# Substitutions in a nanobody against a bacterial alpha-mannosidase

The starting design was a 125-residue nanobody (VHH) that laid its CDR3 along a strand of a bacterial alpha-mannosidase.

Target sequence, possibly a single domain of the enzyme: MFNQALVIEAVKLAEDGSGDVIVRLYESLGERSTGLITANFESRMVQSVDLLERPVEAPGVKPGVGAAELTLRPFQLVTLRFSR

Starting nanobody: QVQLQESGGGLVQPGGSLRLSCAASGFTSSNYAVGWFRQAPGKEREFVAASNWNGRNTNYADSVKGRFTISTDNAKNTVYLQMNSLNSGDTAVYYCAATRNGFVIFSSASSYDYWGQGTQVTVSS

A model of the two together, with the target as the first chain:
Amino acid sequence: MFNQALVIEAVKLAEDGSGDVIVRLYESLGERSTGLITANFESRMVQSVDLLERPVEAPGVKPGVGAAELTLRPFQLVTLRFSR
Amino acid sequence: QVQLQESGGGLVQPGGSLRLSCAASGFTSSNYAVGWFRQAPGKEREFVAASNWNGRNTNYADSVKGRFTISTDNAKNTVYLQMNSLNSGDTAVYYCAATRNGFVIFSSASSYDYWGQGTQVTVSS
Repeated sequence: MFNQALVIEAVKLAEDGSGDVIVRLYESLGERSTGLITANFESRMVQSVDLLERPVEAPGVKPGVGAAELTLRPFQLVTLRFSR
Repeated sequence: QVQLQESGGGLVQPGGSLRLSCAASGFTSSNYAVGWFRQAPGKEREFVAASNWNGRNTNYADSVKGRFTISTDNAKNTVYLQMNSLNSGDTAVYYCAATRNGFVIFSSASSYDYWGQGTQVTVSS
């Protein structure tokens, strides 16, 4: 079995009906972990959001075009909003 | 149905090069990701390289950065792994993987739904 440091917990549509997609993920091994999460659909912007889906700054998240570079602390949880 | 078949493995001397191919069938030409993983005897399968099919984003394991290059050819529905400066630590069975899911964490094997059967690469010392 593969060790999986970064795990996608949930994917849902944004509550505001915009068509944006919300992804919740976390670091699962108790280590400082890096990775890259990417959408396989066209996406203009990625931003970190809170549980009300409002923009926030999150440590270790570097947004890109349709993707985010992640450097997460042990067990860190991140919620991302991918704009279409 | 999606099928993946690796080829191009073999025996190579240290410092040599190989190019692995993964023929993909059953995919449309968009909205998916492909990757390479490897498994050495007695070790767990580990991430090597991955890319969105359109090449927008790529990622490599630290152990192969600068030596390996992932690429795709949409006309042939084929993903490649160019492996240069090979050493004994690269000896493994190499697996092609793919997903049509809307999101992928490139280094996470659980992100991928489809897997090839593997091709052996042996770097003789």

Numbering is sequential along each chain and follows no antibody scheme. All structures and effects on binding described here were computed, and none was measured in a laboratory.

Binder G102, V104 and F106 paired backbone to backbone with target N40, T38 and L36, respectively. Between them, binder F103 sat in a hydrophobic pocket of target V11, V21, V23, A39, F41 and F82, while binder I105 covered target L6, I8 and I37. From CDR2, N52 and N57 hydrogen-bonded to target T38. Each mutant was built on the best design so far and compared with it.

## N57Y + S108G

With N57Y + S108G, predicted binding was far weaker. Binder N57 had hydrogen-bonded to target T38, and S108 in CDR3 to target Q4. The mutant could not be placed reliably, so its contacts were unknown. Losing these polar links may have mattered, but neither substitution was tested alone.

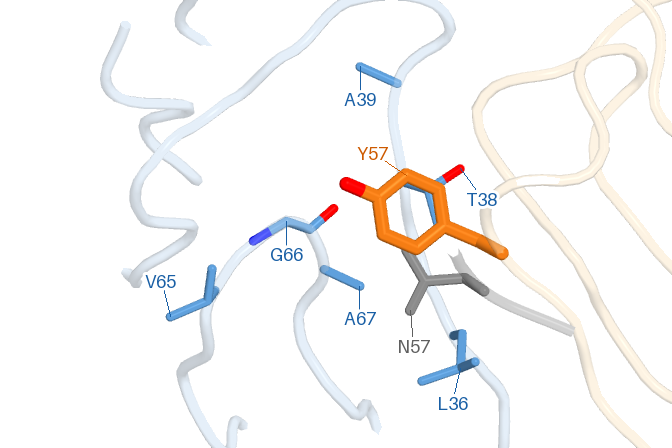
Binder N57Y near target L36, T38 and V65, with the old side chain gray, the new one orange and target residues blue. Throughout, dashed lines are the polar contacts of just the one model drawn; the description keeps to bonds found in a majority of the models.

## Y32H + A33Q + F103Y

The Y32H + A33Q + F103Y mutant was predicted to bind much worse than the starting design. In CDR1, Y32 and A33 had only grazed target N40, whereas binder F103 had occupied the pocket. Burying a tyrosine hydroxyl among nonpolar groups can be costly, but no trustworthy pose emerged, and the CDR1 substitutions could also have been responsible.

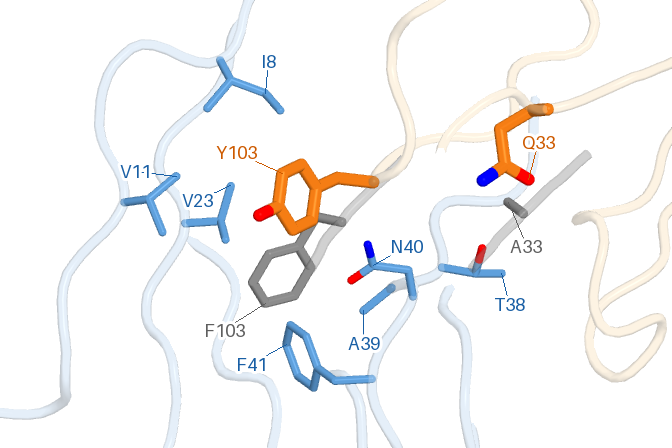
Binder F103Y and A33Q with target V11, V23, N40 and F41.

## N59F + F103I

N59F + F103I was expected to enhance affinity, and both substitutions were carried forward. In CDR2, N59 had hardly reached target L36, while F59 rested against both G35 and L36. Binder I103 kept most of the pocket contacts, giving up target V21 and adding I8 and I37. The new nonpolar packing apparently outweighed the loss of hydrogen bonds from binder N52 and N101 to target N40.

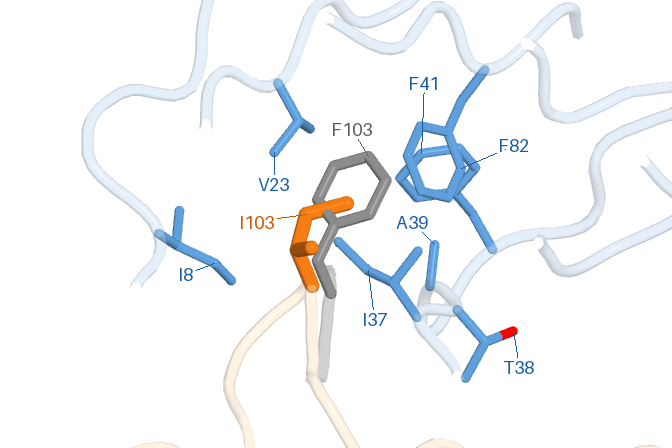
Binder F103I among target I8, V23, I37, F41 and F82.

## R56T + T58V + I103V

Predicted binding was weaker for R56T + T58V + I103V. In CDR2, T56 lost the salt bridge that R56 had made with target E42, and position 58 stayed marginal to target L36. Binder V103 still met target I8, V23 and I37 but no longer V11, A39, F41 or F82. Valine, a carbon shorter than isoleucine, probably underfilled the pocket, though the missing salt bridge may have contributed.

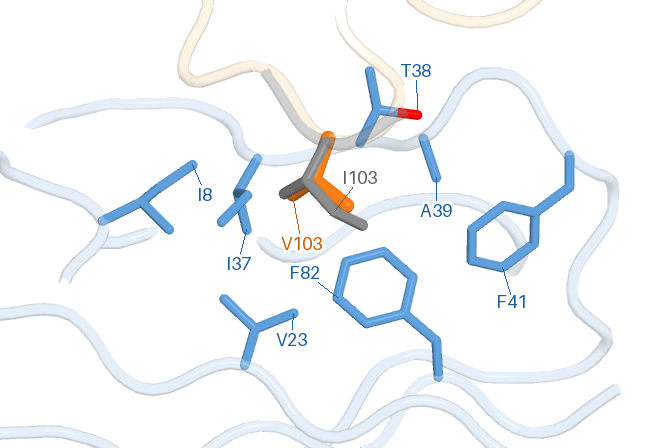
Binder I103V with target I8, V23, I37 and F82.

## S107F

S107F alone was expected to give a far weaker binder. This CDR3 serine had hydrogen-bonded to the backbone of target T34. Phenylalanine cannot supply that bond and may have been too bulky so near the strand, although the modelled complex was too uncertain to show this.

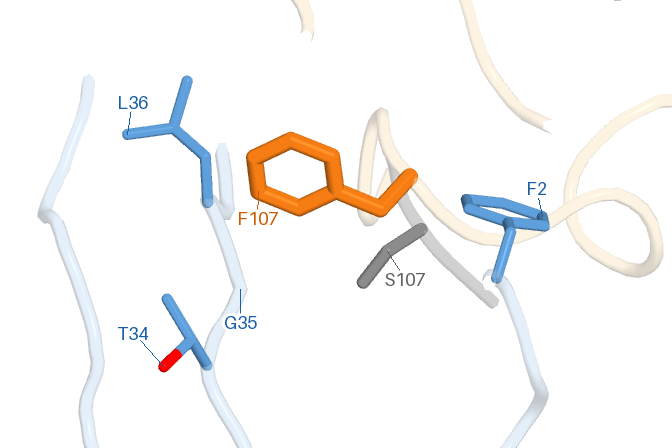
Binder S107F beside target F2, T34, G35 and L36.

## I103N + F106M

The I103N + F106M mutant was predicted to bind worse, and its pose shifted. Binder N103 left most of the pocket and hydrogen-bonded to target T38 and N40. Whereas binder F106 had lain on target L36 and T38, M106 met A5, L6, S33, T34 and G35. Binder G102 and V104 lost their backbone pairing, and N103 and I105 paired with target T38 and L36 instead. The strand had slipped in register, perhaps because asparagine was poorly suited to the hydrophobic pocket.

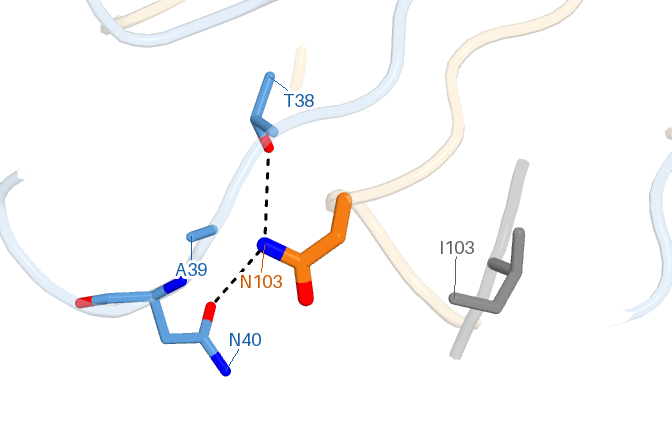
Binder I103N near target T38, A39 and N40, with the old binder laid onto the new pose.

## R56K + I103P + S110K

R56K + I103P + S110K was expected to reduce affinity sharply. Despite its positive charge, binder K56 did not keep the salt bridge to target E42. Binder P103 reached only target V23 in the pocket, and binder K110 touched target Q4 without the serine's hydrogen bond. New bonds from the backbone of binder R100 and N101 to target N40 did not compensate. The largely vacated pocket was a plausible cause, though not an isolated one.

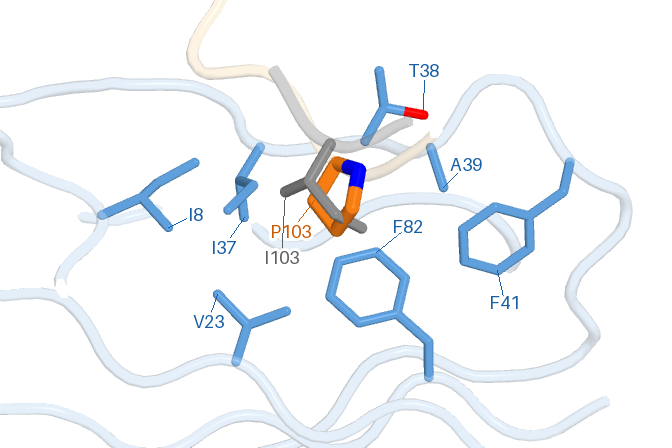
Binder I103P with target V23, I37, F41 and F82.

## N31D + N57G + N101L

Predicted binding became much weaker with N31D + N57G + N101L. Binder position 31, in CDR1, went from leaning on target N40 to bonding with it through its own backbone, while position 101 stayed at that residue's fringe. The clearest loss was at binder G57, which had no side chain to bond with target T38. As with the N57Y mutant, this suggested a role for the asparagine without proving it.

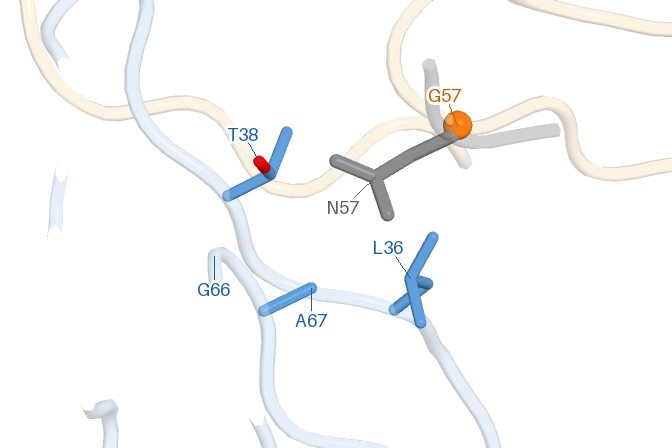
Binder N57G near target L36, T38, G66 and A67.

## R100N + G102S + A109M

The CDR3 mutant R100N + G102S + A109M was predicted to bind better and became the best design so far. Binder S102 kept the backbone pairing with target N40 and added contact with F41. Binder position 100 still only brushed target N40, and M109 touched target F2 less than alanine had. Hydrogen bonds from binder N52 and N101 to target N40 returned. Serine, being less flexible than glycine, may have steadied the loop, but the gain belonged to the set.

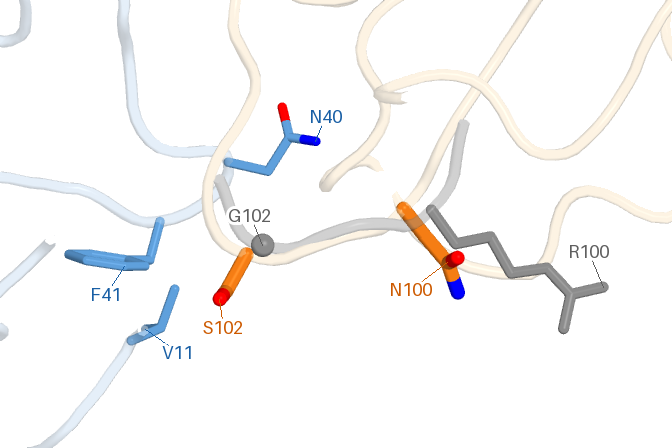
Binder G102S and R100N with target V11, N40 and F41.

## S102N + V104Y

S102N + V104Y was expected to make a weaker binder. Both positions kept their backbone pairing. Binder N102 traded contact with target F41 for a side-chain bond to N40, and binder Y104 spread from target T38 onto A39 and N40. Other hydrogen bonds appeared, but binder N52 lost its bond to target N40, and binder N57 its bond to target T38. The larger side chains may have disturbed the seating of CDR2.

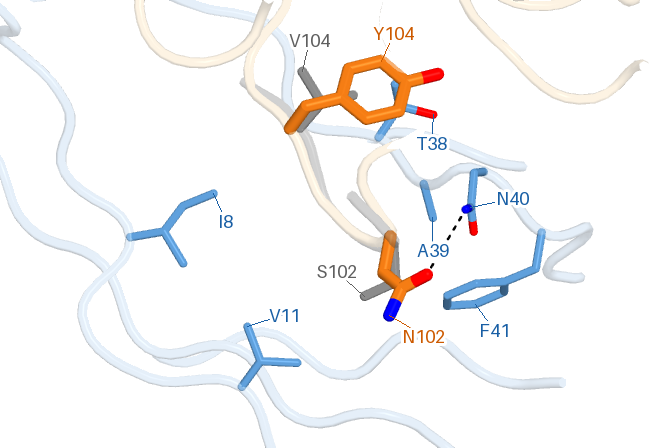
Binder V104Y and S102N along target T38, A39, N40 and F41.

## F59N + S102E + I105L

F59N + S102E + I105L left predicted binding about the same and was not kept. Binder N59 retained target L36 but lost G35, binder E102 added a salt bridge to target R84, and binder L105 covered target L6, I8 and I37 just as isoleucine had. Gains and losses may have cancelled, or each may have been small.

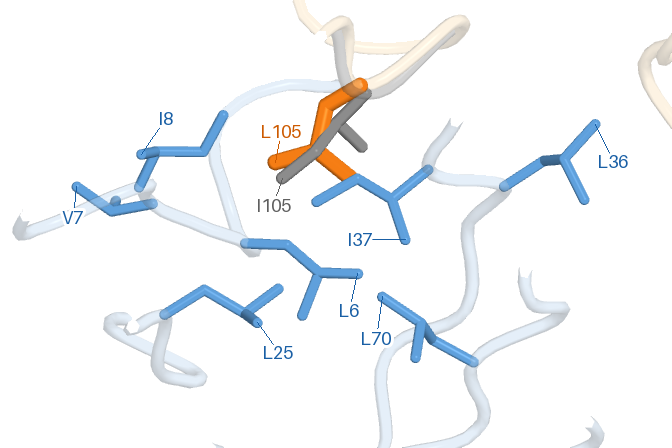
Binder I105L among target L6, I8 and I37.

## A33Y + F59L + S108F

The A33Y + F59L + S108F mutant was predicted to bind far worse. Binder A33 had bonded to target N40 through its backbone, whereas Y33 pressed against T38, A39 and N40 and bonded to the target backbone. Binder L59 lost target G35, and binder F108 settled on target L6, which serine had only skimmed. Meanwhile, target N40 lost its bonds to binder N52 and N101, and target F41 its contact with binder S102. The added bulk may have displaced more useful contacts than it created.

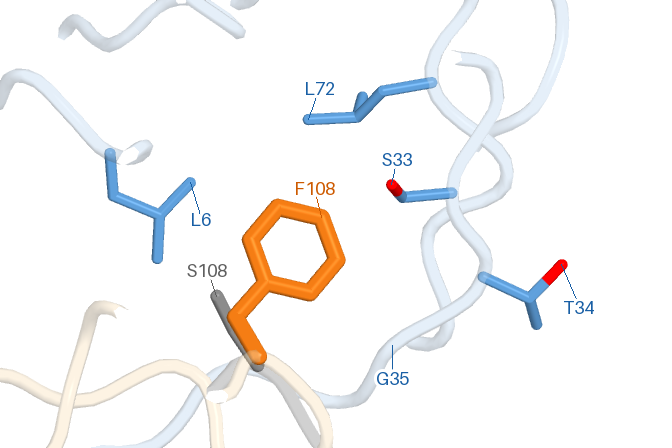
Binder S108F near target L6, S33 and T34, with the old binder superimposed on the new pose.

## I105W

Predicted affinity was essentially unchanged by I105W, so isoleucine stayed. The tryptophan kept target L6 and I37, lost I8, and extended to T34, G35, L36 and L70. Position 105 thus appeared to tolerate hydrophobic side chains of quite different sizes, with no clear reward for a broader footprint.

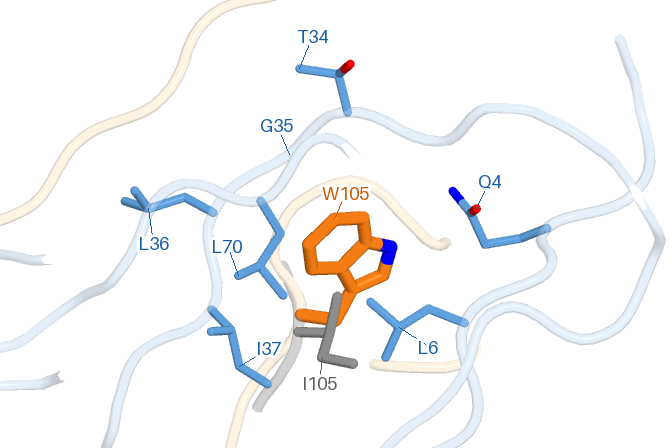
Binder I105W with target L6, T34, I37 and L70.

## F106L

F106L made predicted binding stronger and was carried forward. Like phenylalanine, leucine paired with the backbone of target L36 and lay against L36 and T38, so local contacts did not explain the gain. Farther away, binder W53 gained contact with target N40 and F41, and binder N31 bonded to the N40 backbone, while binder N52 lost its bond to N40. The smaller side chain may have let the other loops settle differently.

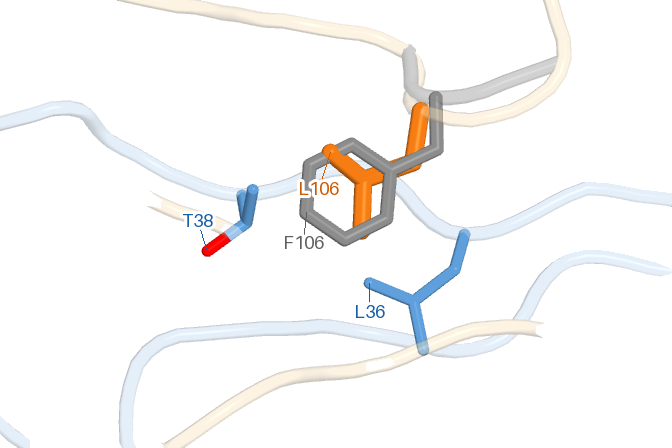
Binder F106L beside target L36 and T38.

## A33L

A33L was expected to reduce affinity. Leucine reached target T38, but the backbone hydrogen bond from binder position 33 to target N40 disappeared, as did the newly gained contacts of binder N31 and W53. Glutamine and tyrosine here had also appeared in mutants with weaker predicted binding, suggesting that a small residue lets its neighbours approach target N40.

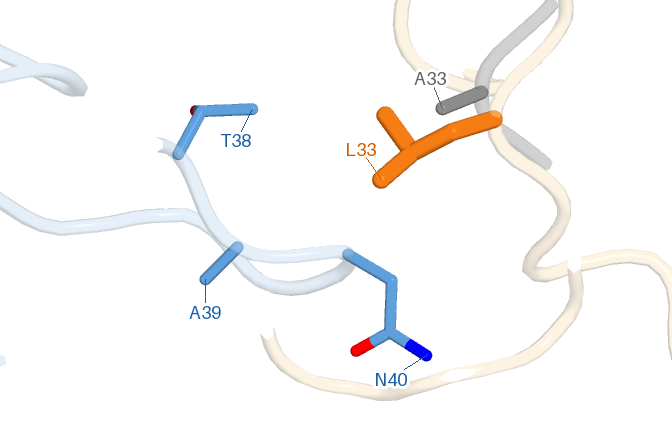
Binder A33L near target T38, A39 and N40.

## S108D + S111Q

The S108D + S111Q mutant was predicted to bind better, and both substitutions were kept. Binder S108 had made only glancing contact with target L6, whereas D108 rested against Q4. Binder Q111 just reached target I8, where serine had had no stable partner. These modest changes at the edge of the interface did not clearly explain the improvement.

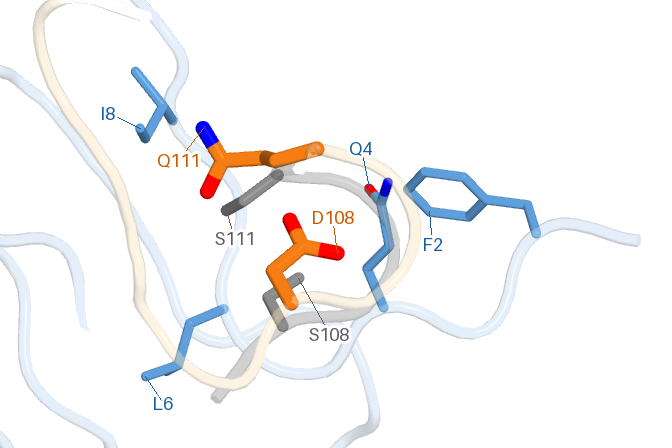
Binder S108D and S111Q with target F2, Q4, L6 and I8.

## N59F + R100N + G102S + F103I + F106L + S108D + A109M + S111Q

The best design overall combined these substitutions. It was predicted to bind far better than the starting nanobody, and its interface was modelled with confidence.

Final sequence: QVQLQESGGGLVQPGGSLRLSCAASGFTSSNYAVGWFRQAPGKEREFVAASNWNGRNTFYADSVKGRFTISTDNAKNTVYLQMNSLNSGDTAVYYCAATNNSIVILSDMSQYDYWGQGTQVTVSS

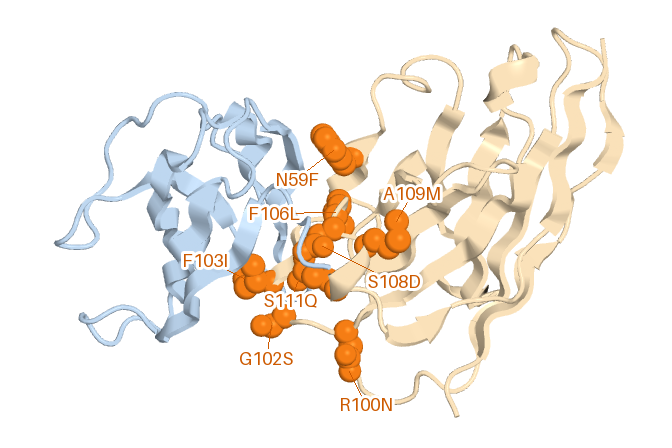
The whole final complex, with the target pale blue, the binder pale orange and side chains that differ from the start as orange spheres.

## What this target wants from a binder

The predictions favored a CDR3 that paired in register with the target strand, with binder positions 102, 104 and 106 opposite target N40, T38 and L36. Serine, valine and leucine filled those positions in the best design, and F106L was the only gain traced to a single substitution. Binder 103 appeared to need a nonpolar side chain large enough to fill the pocket around target V23, F41 and F82. Isoleucine suited it, while tyrosine, valine, asparagine and proline all occurred in poorer mutants, always alongside other substitutions. Binder 105 accepted isoleucine, leucine or tryptophan over target L6 and I37.

Around this core, the predictions favored a small residue at binder 33, asparagine at 57 to bond with target T38, and serine at 107 beside the backbone of target T34. Binder F59 and D108 arrived in favorable combinations, and replacing R56, which had paired with target E42, occurred only in unfavorable ones. The predictions argued against bulk at binder 33 and 107, and less directly at 104 and 108. Extra contacts were no guarantee of stronger predicted binding, particularly when they came at the expense of the hydrogen-bond network around target T38 and N40.